Fitting a nanobody to the helix and strand face of acylphosphatase

This site on a Bacillota acylphosphatase poses a mixed chemical problem. A helix lies beside a strand, presenting leucines and tyrosines among charged side chains, amides and backbone groups. A binder has to cover the greasy parts while offering partners to the polar groups it takes out of water.

The target sequence: MKRYYILFEGRVQQVGFRSFVAMIAIRHQLTGTVQNLDNGMVACYLQGKQENINHTLDIILKGNQFIHVTNYRLKEVPFQKQEHKFVILY

The starting nanobody (VHH): QVQLQESGGGLVQPGGSLRLSCAASGSISSLLSVGWYRQPPGKQREWVATIFRTGSIRYADSVKGRFAISRDNAKNTVYLQMNDLKPEDTAVYYCNAQSWSSESWGQGTQVTVSS

The two are predicted to dock like this:
Amino acid sequence: MKRYYILFEGRVQQVGFRSFVAMIAIRHQLTGTVQNLDNGMVACYLQGKQENINHTLDIILKGNQFIHVTNYRLKEVPFQKQEHKFVILY
Amino acid sequence: QVQLQESGGGLVQPGGSLRLSCAASGSISSLLSVGWYRQPPGKQREWVATIFRTGSIRYADSVKGRFAISRDNAKNTVYLQMNDLKPEDTAVYYCNAQSWSSESWGQGTQVTVSS
């Protein structure tokens, strides 16, 4: 079980990106959060099995016809034992 | 944590070309991404280009069509081919590697485009 903080750049705000991330994360048994930042980036926590995080991130990078990730950077962070959901933060 | 060494910077006239190299101390095929950033004089560091482990490539709008990122996994090296260079491309160029466990930066290589 691993937890990552991820910053997404690109066409990721006002294009349904947070809902897209939440749907994929839940489908892959992940917990965490996703939130728009004031600088146009999207911040995301993903927590779960490493292989499921790998698949989730690859799908997010593919995007869709509206969502286009140009870059992301990530950092491993401490596991959060009390986290049991994936939540969109507004 | 992989270590990174940039090379290939220098002084070039407008319209000229340079190829930057980023040599890694270990396998680059297991990295999530390798990218290039640059810091122009007196400005904040800005993203230039990234190649992901999936093979997907992304460029900043300011360099599209002029710069090409590539990698050679056998040599553990990522390249940035810079063509049609302009004075605004003058910066220290940094290589960045992202793994699941760490982020690594090189020391930078100076590119100066001046007439």
């Amino acid at each position: 079980m691993k937890r990552y903080y991820i910053l997404f750049e690109g066409r990721v705000q006002q294009v349904g990106f947070r809902s897209f991330v939440a749907m994929i994360a839940i489908r892959h048994q992940l917990t965490g959060t996703v939130q728009n930042l004031d600088n146009g980036m999207v911040a995301c926590y993903l927590q779960g099995k490493q292989e499921n995080i790998n698949h989730t991130l690859d799908i997010i990078l593919k995007g869709n016809q509206f969502i286009h990730v140009t870059n992301y950077r990530l950092k491993e962070v401490p596991f959060q034992k009390q986290e049991h959901k994936f939540v969109i933060l507004y | 944590q992989v270590q990174l060494q940039e090379s290939g910077g220098g002084l070039v006239q407008p319209g000229g070309s340079l190829r930057l190299s980023c040599a890694a101390s270990g396998s680059i095929s297991s990295l999530l991404s390798v990218g290039w950033y640059r810091q122009p004089p007196g400005k904040q560091r800005e993203w230039v280009a990234t190649i992901f482990r999936t093979g997907s490539i992304r460029y900043a709008d300011s360099v599209k069509g002029r710069f090409a990122i590539s990698r050679d996994n056998a040599k553990n090296t990522v390249y940035l081919q810079m063509n049609d260079l302009k004075p605004e491309d003058t910066a220290v160029y940094y290589c960045n590697a992202q793994s699941w466990s760490s982020e690594s930066w090189g020391q930078g290589t100076q590119v100066t485009v001046s007439s």

Numbering runs sequentially along each chain, with no antibody scheme. Every structure here, and every gain or loss in binding, is computed rather than measured.

At the start, the binder's framework residue Trp47 rests on target Thr70 and Asn71, and its Tyr37 and Thr50 hydrogen bond to that asparagine. In CDR2, Phe52 covers target Leu61 and Tyr72, Arg53 forms a salt bridge with target Asp58, and Arg58 bonds to target backbone. Leu32 of CDR1 and Gln98 and Trp100 of CDR3 gather around target Leu74. Each mutant is built on the best design so far, which I call the template.

Consider threonine 50 to lysine. Relative to the starting template, predicted affinity is raised. The lysine keeps the hydrogen bond to target Asn71, now also lies against that residue, and bonds to the backbone of target Tyr72, as does binder Leu32. Its longer reach probably helps it engage the strand. Lys50 is carried forward.

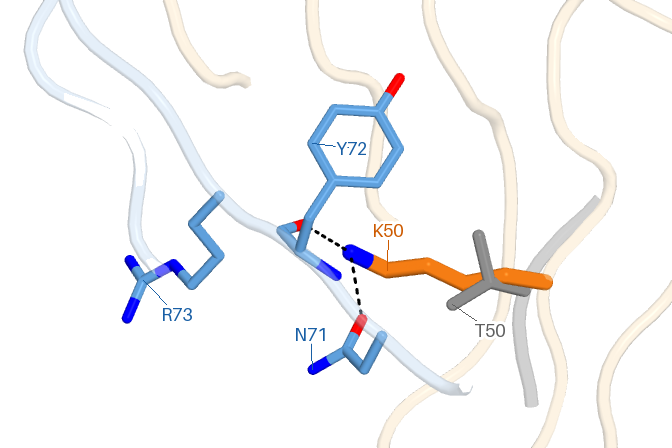
Threonine 50 to lysine beside target Asn71, Tyr72 and Arg73, with the old side chain gray, the new one orange and target residues blue. Here and below, any dashes link polar atoms that lie close in one sampled model; some don't hold up in repeat predictions, and the text doesn't count them.

With phenylalanine 52 to arginine and glutamate 103 to serine, predicted affinity sinks far below the template's. Binder Phe52 normally covers target Leu61 and Tyr72, while Glu103 in CDR3 pairs with target Arg73. The mutant cannot be placed reliably, so I can only infer a cost from putting charge on a greasy patch, removing the salt bridge, or both.

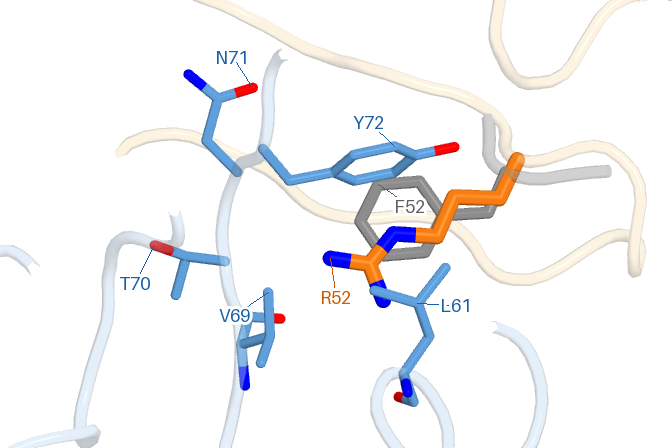
Phenylalanine 52 to arginine, laid onto the template's pose, near target Leu61, Val69 and Tyr72.

Given glutamine 98 to lysine and tryptophan 100 to leucine, the mutant is expected to bind far better than the template. Position 98 moves its packing and backbone hydrogen bond from target Leu74 to Tyr72. At position 100, leucine keeps target Tyr4, Ile53 and Asn54, gives up Leu57 and Leu74, and adds Gln50. Binder Leu32 loses its backbone bond and leaves target Leu74 to settle against Leu57, Leu61 and Tyr72. The loops seem to seat differently, though neither mutation can be credited alone. Both enter the template.

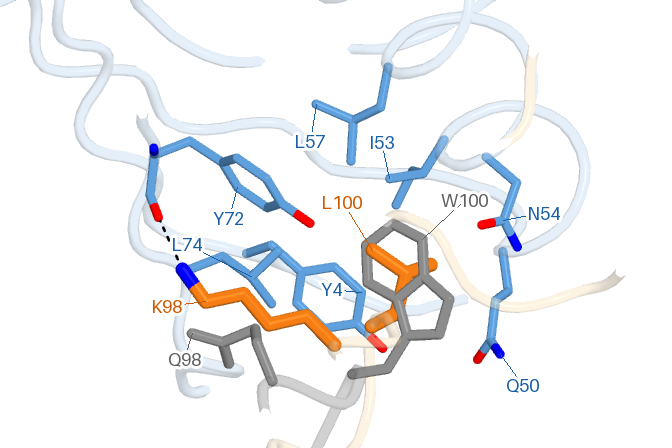
Glutamine 98 to lysine and tryptophan 100 to leucine among target Tyr4, Gln50, Ile53, Asn54, Tyr72 and Leu74.

Serine 33 to alanine with arginine 58 to phenylalanine appears highly detrimental to modelled binding. Ser33 in CDR1 touches and hydrogen bonds to target Tyr72, and binder Arg58 bonds to the backbone of target Leu61, Lys62 and Val69. Neither new side chain can make such bonds, which may be why no convincing complex emerges.

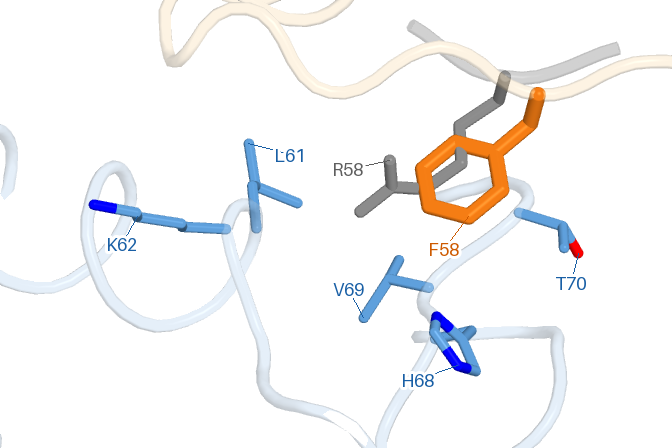
Arginine 58 to phenylalanine near target Leu61, Lys62, His68 and Val69.

Consider arginine 53 to tyrosine with arginine 58 to tyrosine. Predicted affinity is sharply lowered, and the binding geometry becomes uncertain. The template's Arg53 bonds to target Asn54 and pairs with Asp58, while its Arg58 holds target backbone. Tyrosine can donate a hydrogen bond, but a neutral hydroxyl is probably a poor substitute for a charged group with several donors.

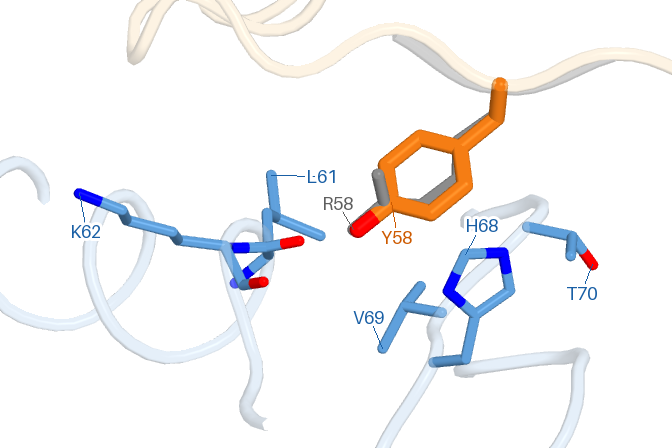
Arginine 58 to tyrosine, laid onto the template's pose, near target Leu61, Lys62 and Val69.

The serine 33 to leucine mutant's computed affinity falls far below the template's, with no dependable placement on the target. This mutation stands alone, so the loss belongs to position 33. Leucine lacks the serine hydroxyl and adds bulk right against target Tyr72, and either a missing hydrogen bond or crowding could be responsible.

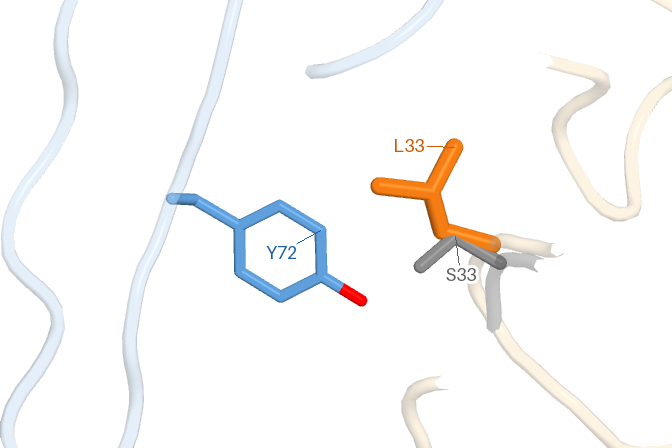
Serine 33 to leucine beside target Tyr72.

Given serine 56 to alanine and isoleucine 57 to threonine, both in CDR2, the mutant is expected to surpass the template in binding. Serine only grazes target Lys62, whereas alanine rests against it, plausibly because a methyl suits the lysine's hydrocarbon stem. Position 57 has no lasting target contact either way, though it could act indirectly. Binder Trp47 and Lys50 gain packing against target Asn71, and binder Arg53 shifts its packing from target Asn54 to Asp58. Binder Leu32 loses target Leu61, and Lys50 a bond to target Thr70. Both mutations are kept.

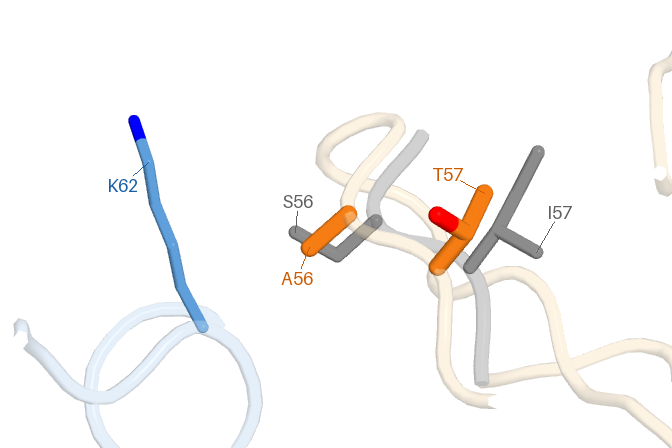
Serine 56 to alanine and isoleucine 57 to threonine, with target Lys62.

Serine 33 to phenylalanine with alanine 56 to serine looks very damaging to predicted binding. No credible complex is found. The pair removes the serine that bonds to target Tyr72 and the alanine that rests on target Lys62. Judging from leucine at position 33, the bulky ring could be enough to explain the loss.

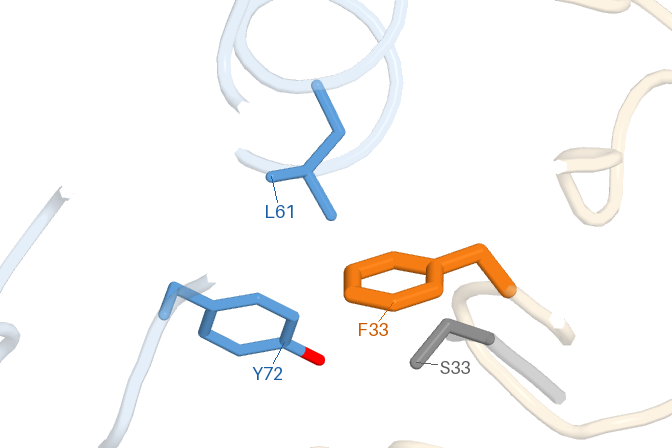
Serine 33 to phenylalanine near target Leu61 and Tyr72.

Take leucine 32 to phenylalanine with leucine 100 to tyrosine. Expected affinity is greatly lowered, and the mutant has no settled orientation. In the template, Leu32 meets target Leu57 and Tyr72, and binder Leu100 fits against target Tyr4 and the helix. Rigid aromatic rings may be too large for that arrangement.

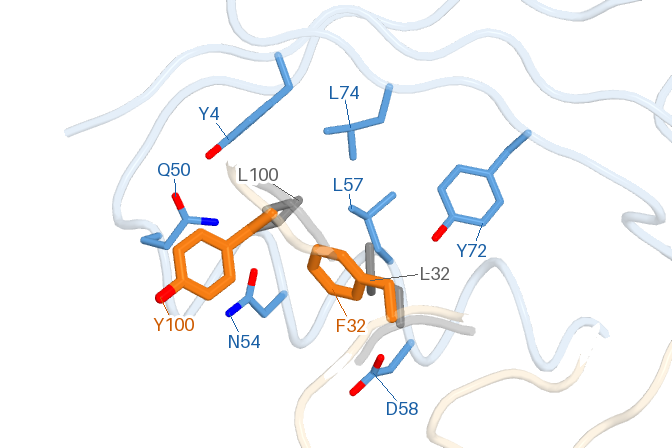
Leucine 32 to phenylalanine and leucine 100 to tyrosine among target Tyr4, Asn54, Leu57 and Tyr72.

With leucine 32 to lysine and leucine 100 to glycine, modelled affinity drops far beneath the template's. There is no trustworthy structure to inspect, but the chemistry suggests a reason. Lysine brings charge toward target Leu57, and glycine leaves no side chain to cover target Tyr4 and Ile53.

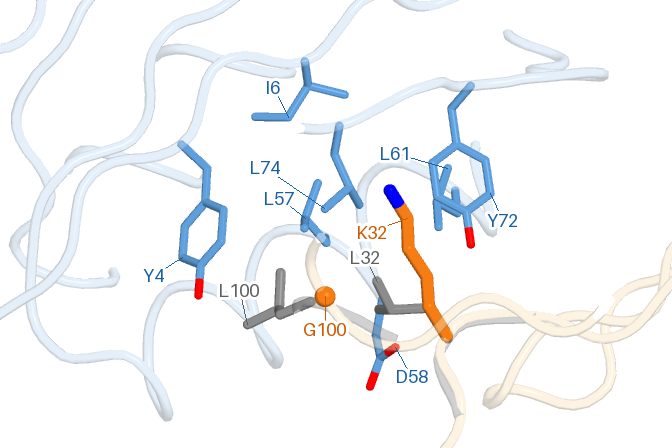
Leucine 32 to lysine and leucine 100 to glycine, laid onto the template's pose, near target Tyr4, Leu57 and Tyr72.

Given threonine 54 to asparagine and lysine 98 to arginine, binding is expected to fall far short of the template's. In CDR2, position 54 trades packing against target Asp58 for a bond to its backbone and stays on target Lys62. Binder Arg98 reproduces the lysine's contacts with target Tyr72. Elsewhere, binder Trp47, Arg53 and Ala56 lose packing against target Asn71, Asp58 and Lys62 respectively. These modest shifts do not fully explain so large a drop.

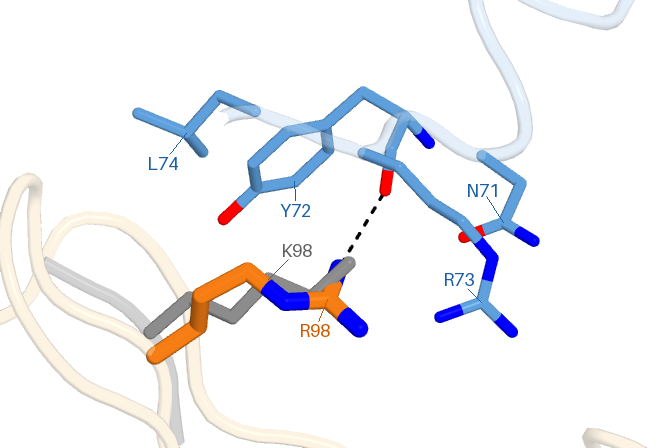
Lysine 98 to arginine along target Asn71, Tyr72, Arg73 and Leu74.

Alanine 56 to leucine with leucine 100 to isoleucine appears strongly detrimental to computed binding, and leaves the complex ill defined. The larger side chain at 56 may crowd target Lys62. Isoleucine branches closer to the backbone than leucine and may fit less well against target Tyr4 and Ile53. The two effects cannot be separated.

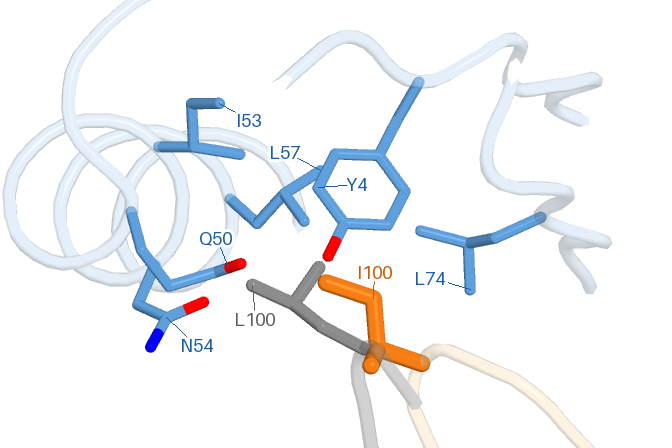
Leucine 100 to isoleucine near target Tyr4, Gln50, Ile53 and Asn54.

Consider lysine 98 to tyrosine. Relative to the template, predicted affinity is much lower. The ring spreads over target Tyr72, Arg73 and Leu74, and the backbone hydrogen bond moves from Tyr72 to Leu74. Binder Glu103 regains its salt bridge with target Arg73, but binder Trp47, Arg53 and Thr54 all lose packing. Wider contact along the strand apparently does not make up for the lysine's bond and the fit elsewhere.

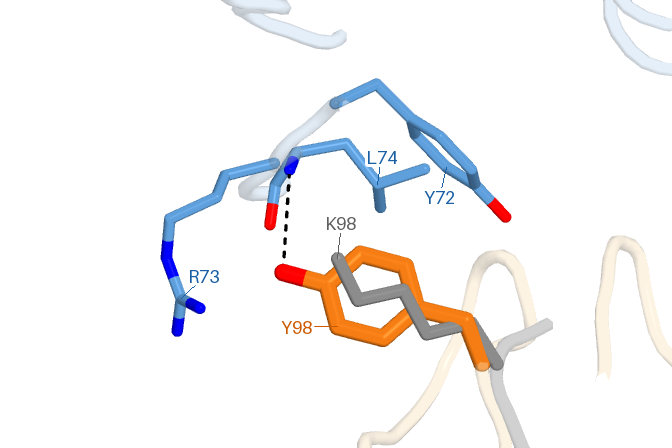
Lysine 98 to tyrosine beside target Tyr72, Arg73 and Leu74.

For phenylalanine 52 to glycine with leucine 100 to methionine, estimated affinity sinks far below the template's, and no clear binding mode remains. Glycine removes the ring covering target Leu61 and Tyr72, which I suspect is the larger cost. Methionine stays hydrophobic beside target Tyr4 and Ile53, but its flexibility may also count against it.

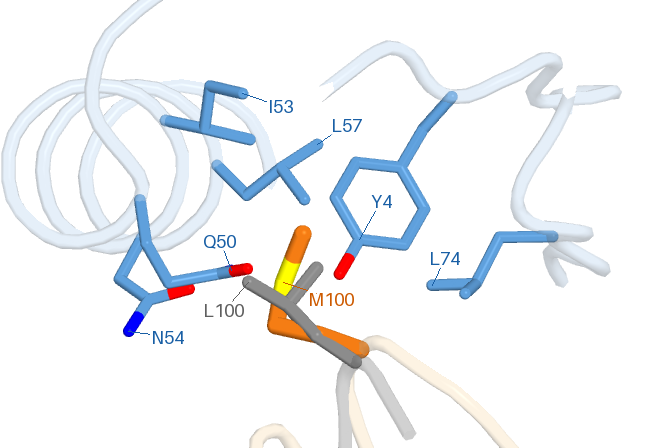
Leucine 100 to methionine near target Tyr4, Gln50, Ile53 and Asn54.

Given threonine 54 to asparagine and leucine 100 to tryptophan, the mutant is expected to bind far more weakly than the template. The asparagine bonds to the backbone of target Asp58 but leaves Lys62. The tryptophan gives up target Gln50, reaches Leu57 and Leu74, and bonds to Asn54. Meanwhile binder Ser33 loses its hold on target Tyr72, which may outweigh those additions.

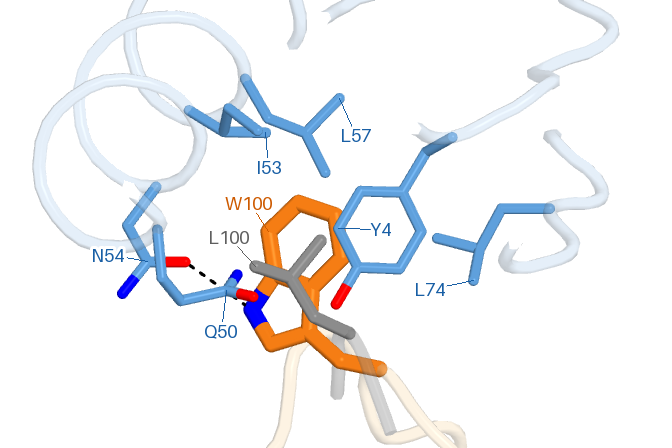
Leucine 100 to tryptophan among target Tyr4, Asn54, Leu57 and Leu74.

Leucine 32 to isoleucine with leucine 100 to tryptophan appears detrimental to predicted binding, though less severely than the previous pair. Isoleucine keeps target Leu57 and Tyr72, and tryptophan again spreads widely, now reaching target Ile6. However, binder Trp47 and Lys50 lose packing against target Asn71, and binder Arg53 loses its bond to target Asn54. The big ring may gain local contact at the expense of the remaining interface.

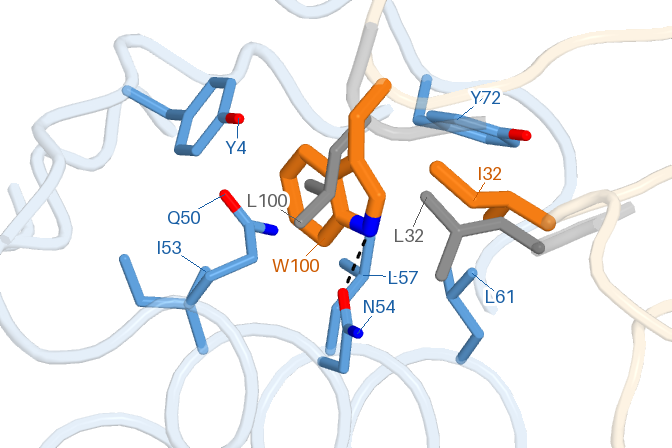
Leucine 32 to isoleucine and leucine 100 to tryptophan among target Tyr4, Asn54, Leu57 and Tyr72.

Take arginine 58 to asparagine with lysine 98 to asparagine. Computed affinity is steeply lowered, and the mutant's position on the target is unresolved. Both original side chains reach target backbone, the arginine at Leu61, Lys62 and Val69 and the lysine at Tyr72. Asparagine is also a donor, but it is uncharged and probably too short.

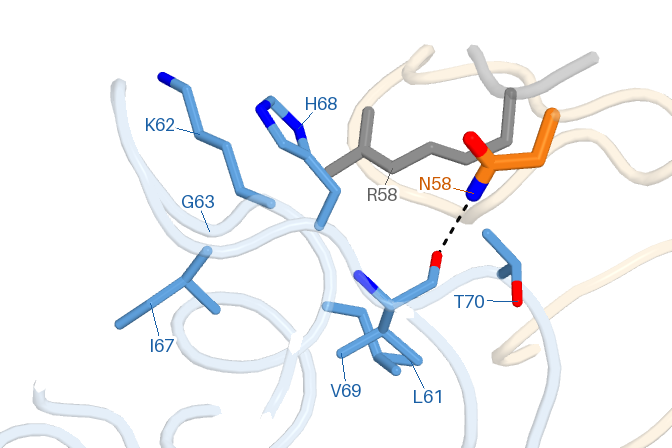
Arginine 58 to asparagine near target Leu61, Lys62, Gly63 and Val69.

With leucine 32 to tryptophan and leucine 100 to phenylalanine, predicted affinity lands far below the template's. The tryptophan adds target Asn54, Asp58 and Leu61 to the leucine's contacts. The phenylalanine keeps target Tyr4 but leaves Gln50, Ile53 and Asn54 for Leu57 and Leu74. Binder Ser33 comes away from target Tyr72, suggesting that the added bulk displaces a useful interaction.

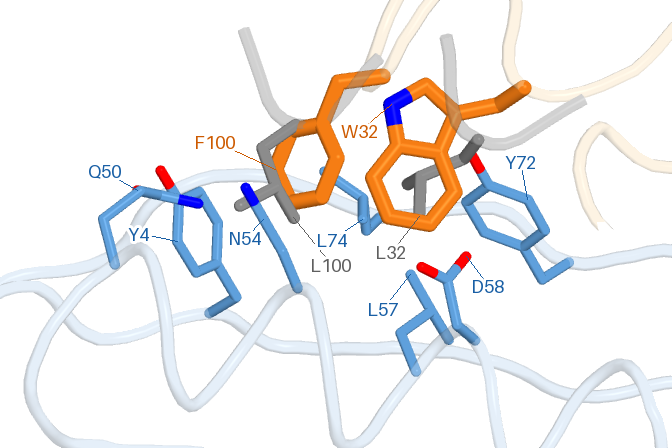
Leucine 32 to tryptophan and leucine 100 to phenylalanine among target Tyr4, Leu57, Asp58, Tyr72 and Leu74.

Given alanine 56 to proline and serine 99 to alanine, binding is expected to fall short of the template's. Proline still rests on target Lys62, and position 99 in CDR3 only brushes target Leu74 either way. Binder Trp47, Arg53 and Thr54 lose packing, perhaps because proline constrains CDR2, although the pairing leaves that unproven.

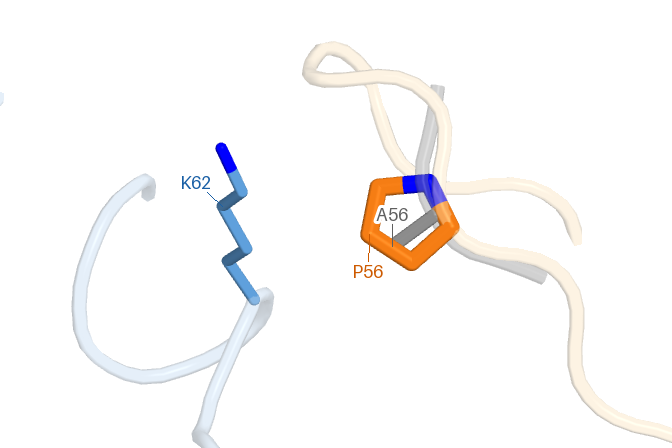
Alanine 56 to proline beside target Lys62.

The best design overall carries threonine 50 to lysine, serine 56 to alanine, isoleucine 57 to threonine, glutamine 98 to lysine and tryptophan 100 to leucine. It is predicted to bind far better than the starting nanobody, and its interface is modelled with confidence.

Its sequence: QVQLQESGGGLVQPGGSLRLSCAASGSISSLLSVGWYRQPPGKQREWVAKIFRTGATRYADSVKGRFAISRDNAKNTVYLQMNDLKPEDTAVYYCNAKSLSSESWGQGTQVTVSS

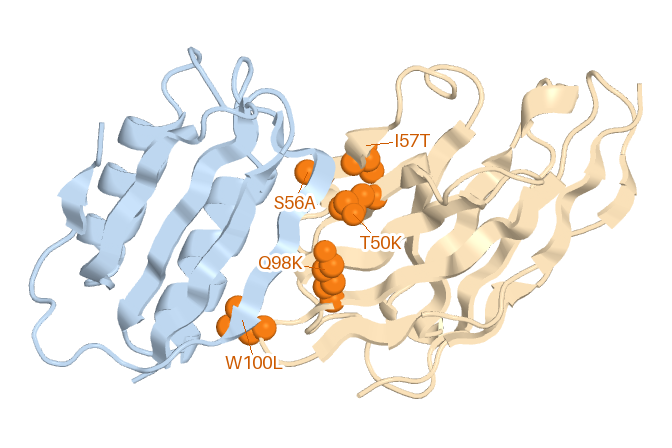
The final complex, with the target pale blue, the binder pale orange and the side chains that differ from the start as orange spheres.

For the polar parts of this target, the predictions favor long, positively charged donors on the binder: Lys50 for target Asn71, Lys98 for the backbone of target Tyr72, Arg53 for target Asn54 and Asp58, and Arg58 for the backbone of target Leu61, Lys62 and Val69. They also favor a small, polar Ser33 against target Tyr72. Single mutations support binder positions 33, 50 and 98, while the other preferences rest on pairs. Framework Tyr37 and Trp47 also meet target Asn71 but are never varied.

For the greasy parts, the predictions favor binder Phe52 over target Leu61 and Tyr72, medium-sized leucines at binder positions 32 and 100, and compact Thr54 and Ala56 against target Lys62. They disfavor bulk at binder position 33, aromatic rings at 32, 98 and 100, and neutral replacements for the CDR2 arginines. Above all, they argue against choosing a side chain just because it touches more of the target, since the larger rings that do so here come with lost contacts elsewhere and weaker predicted binding.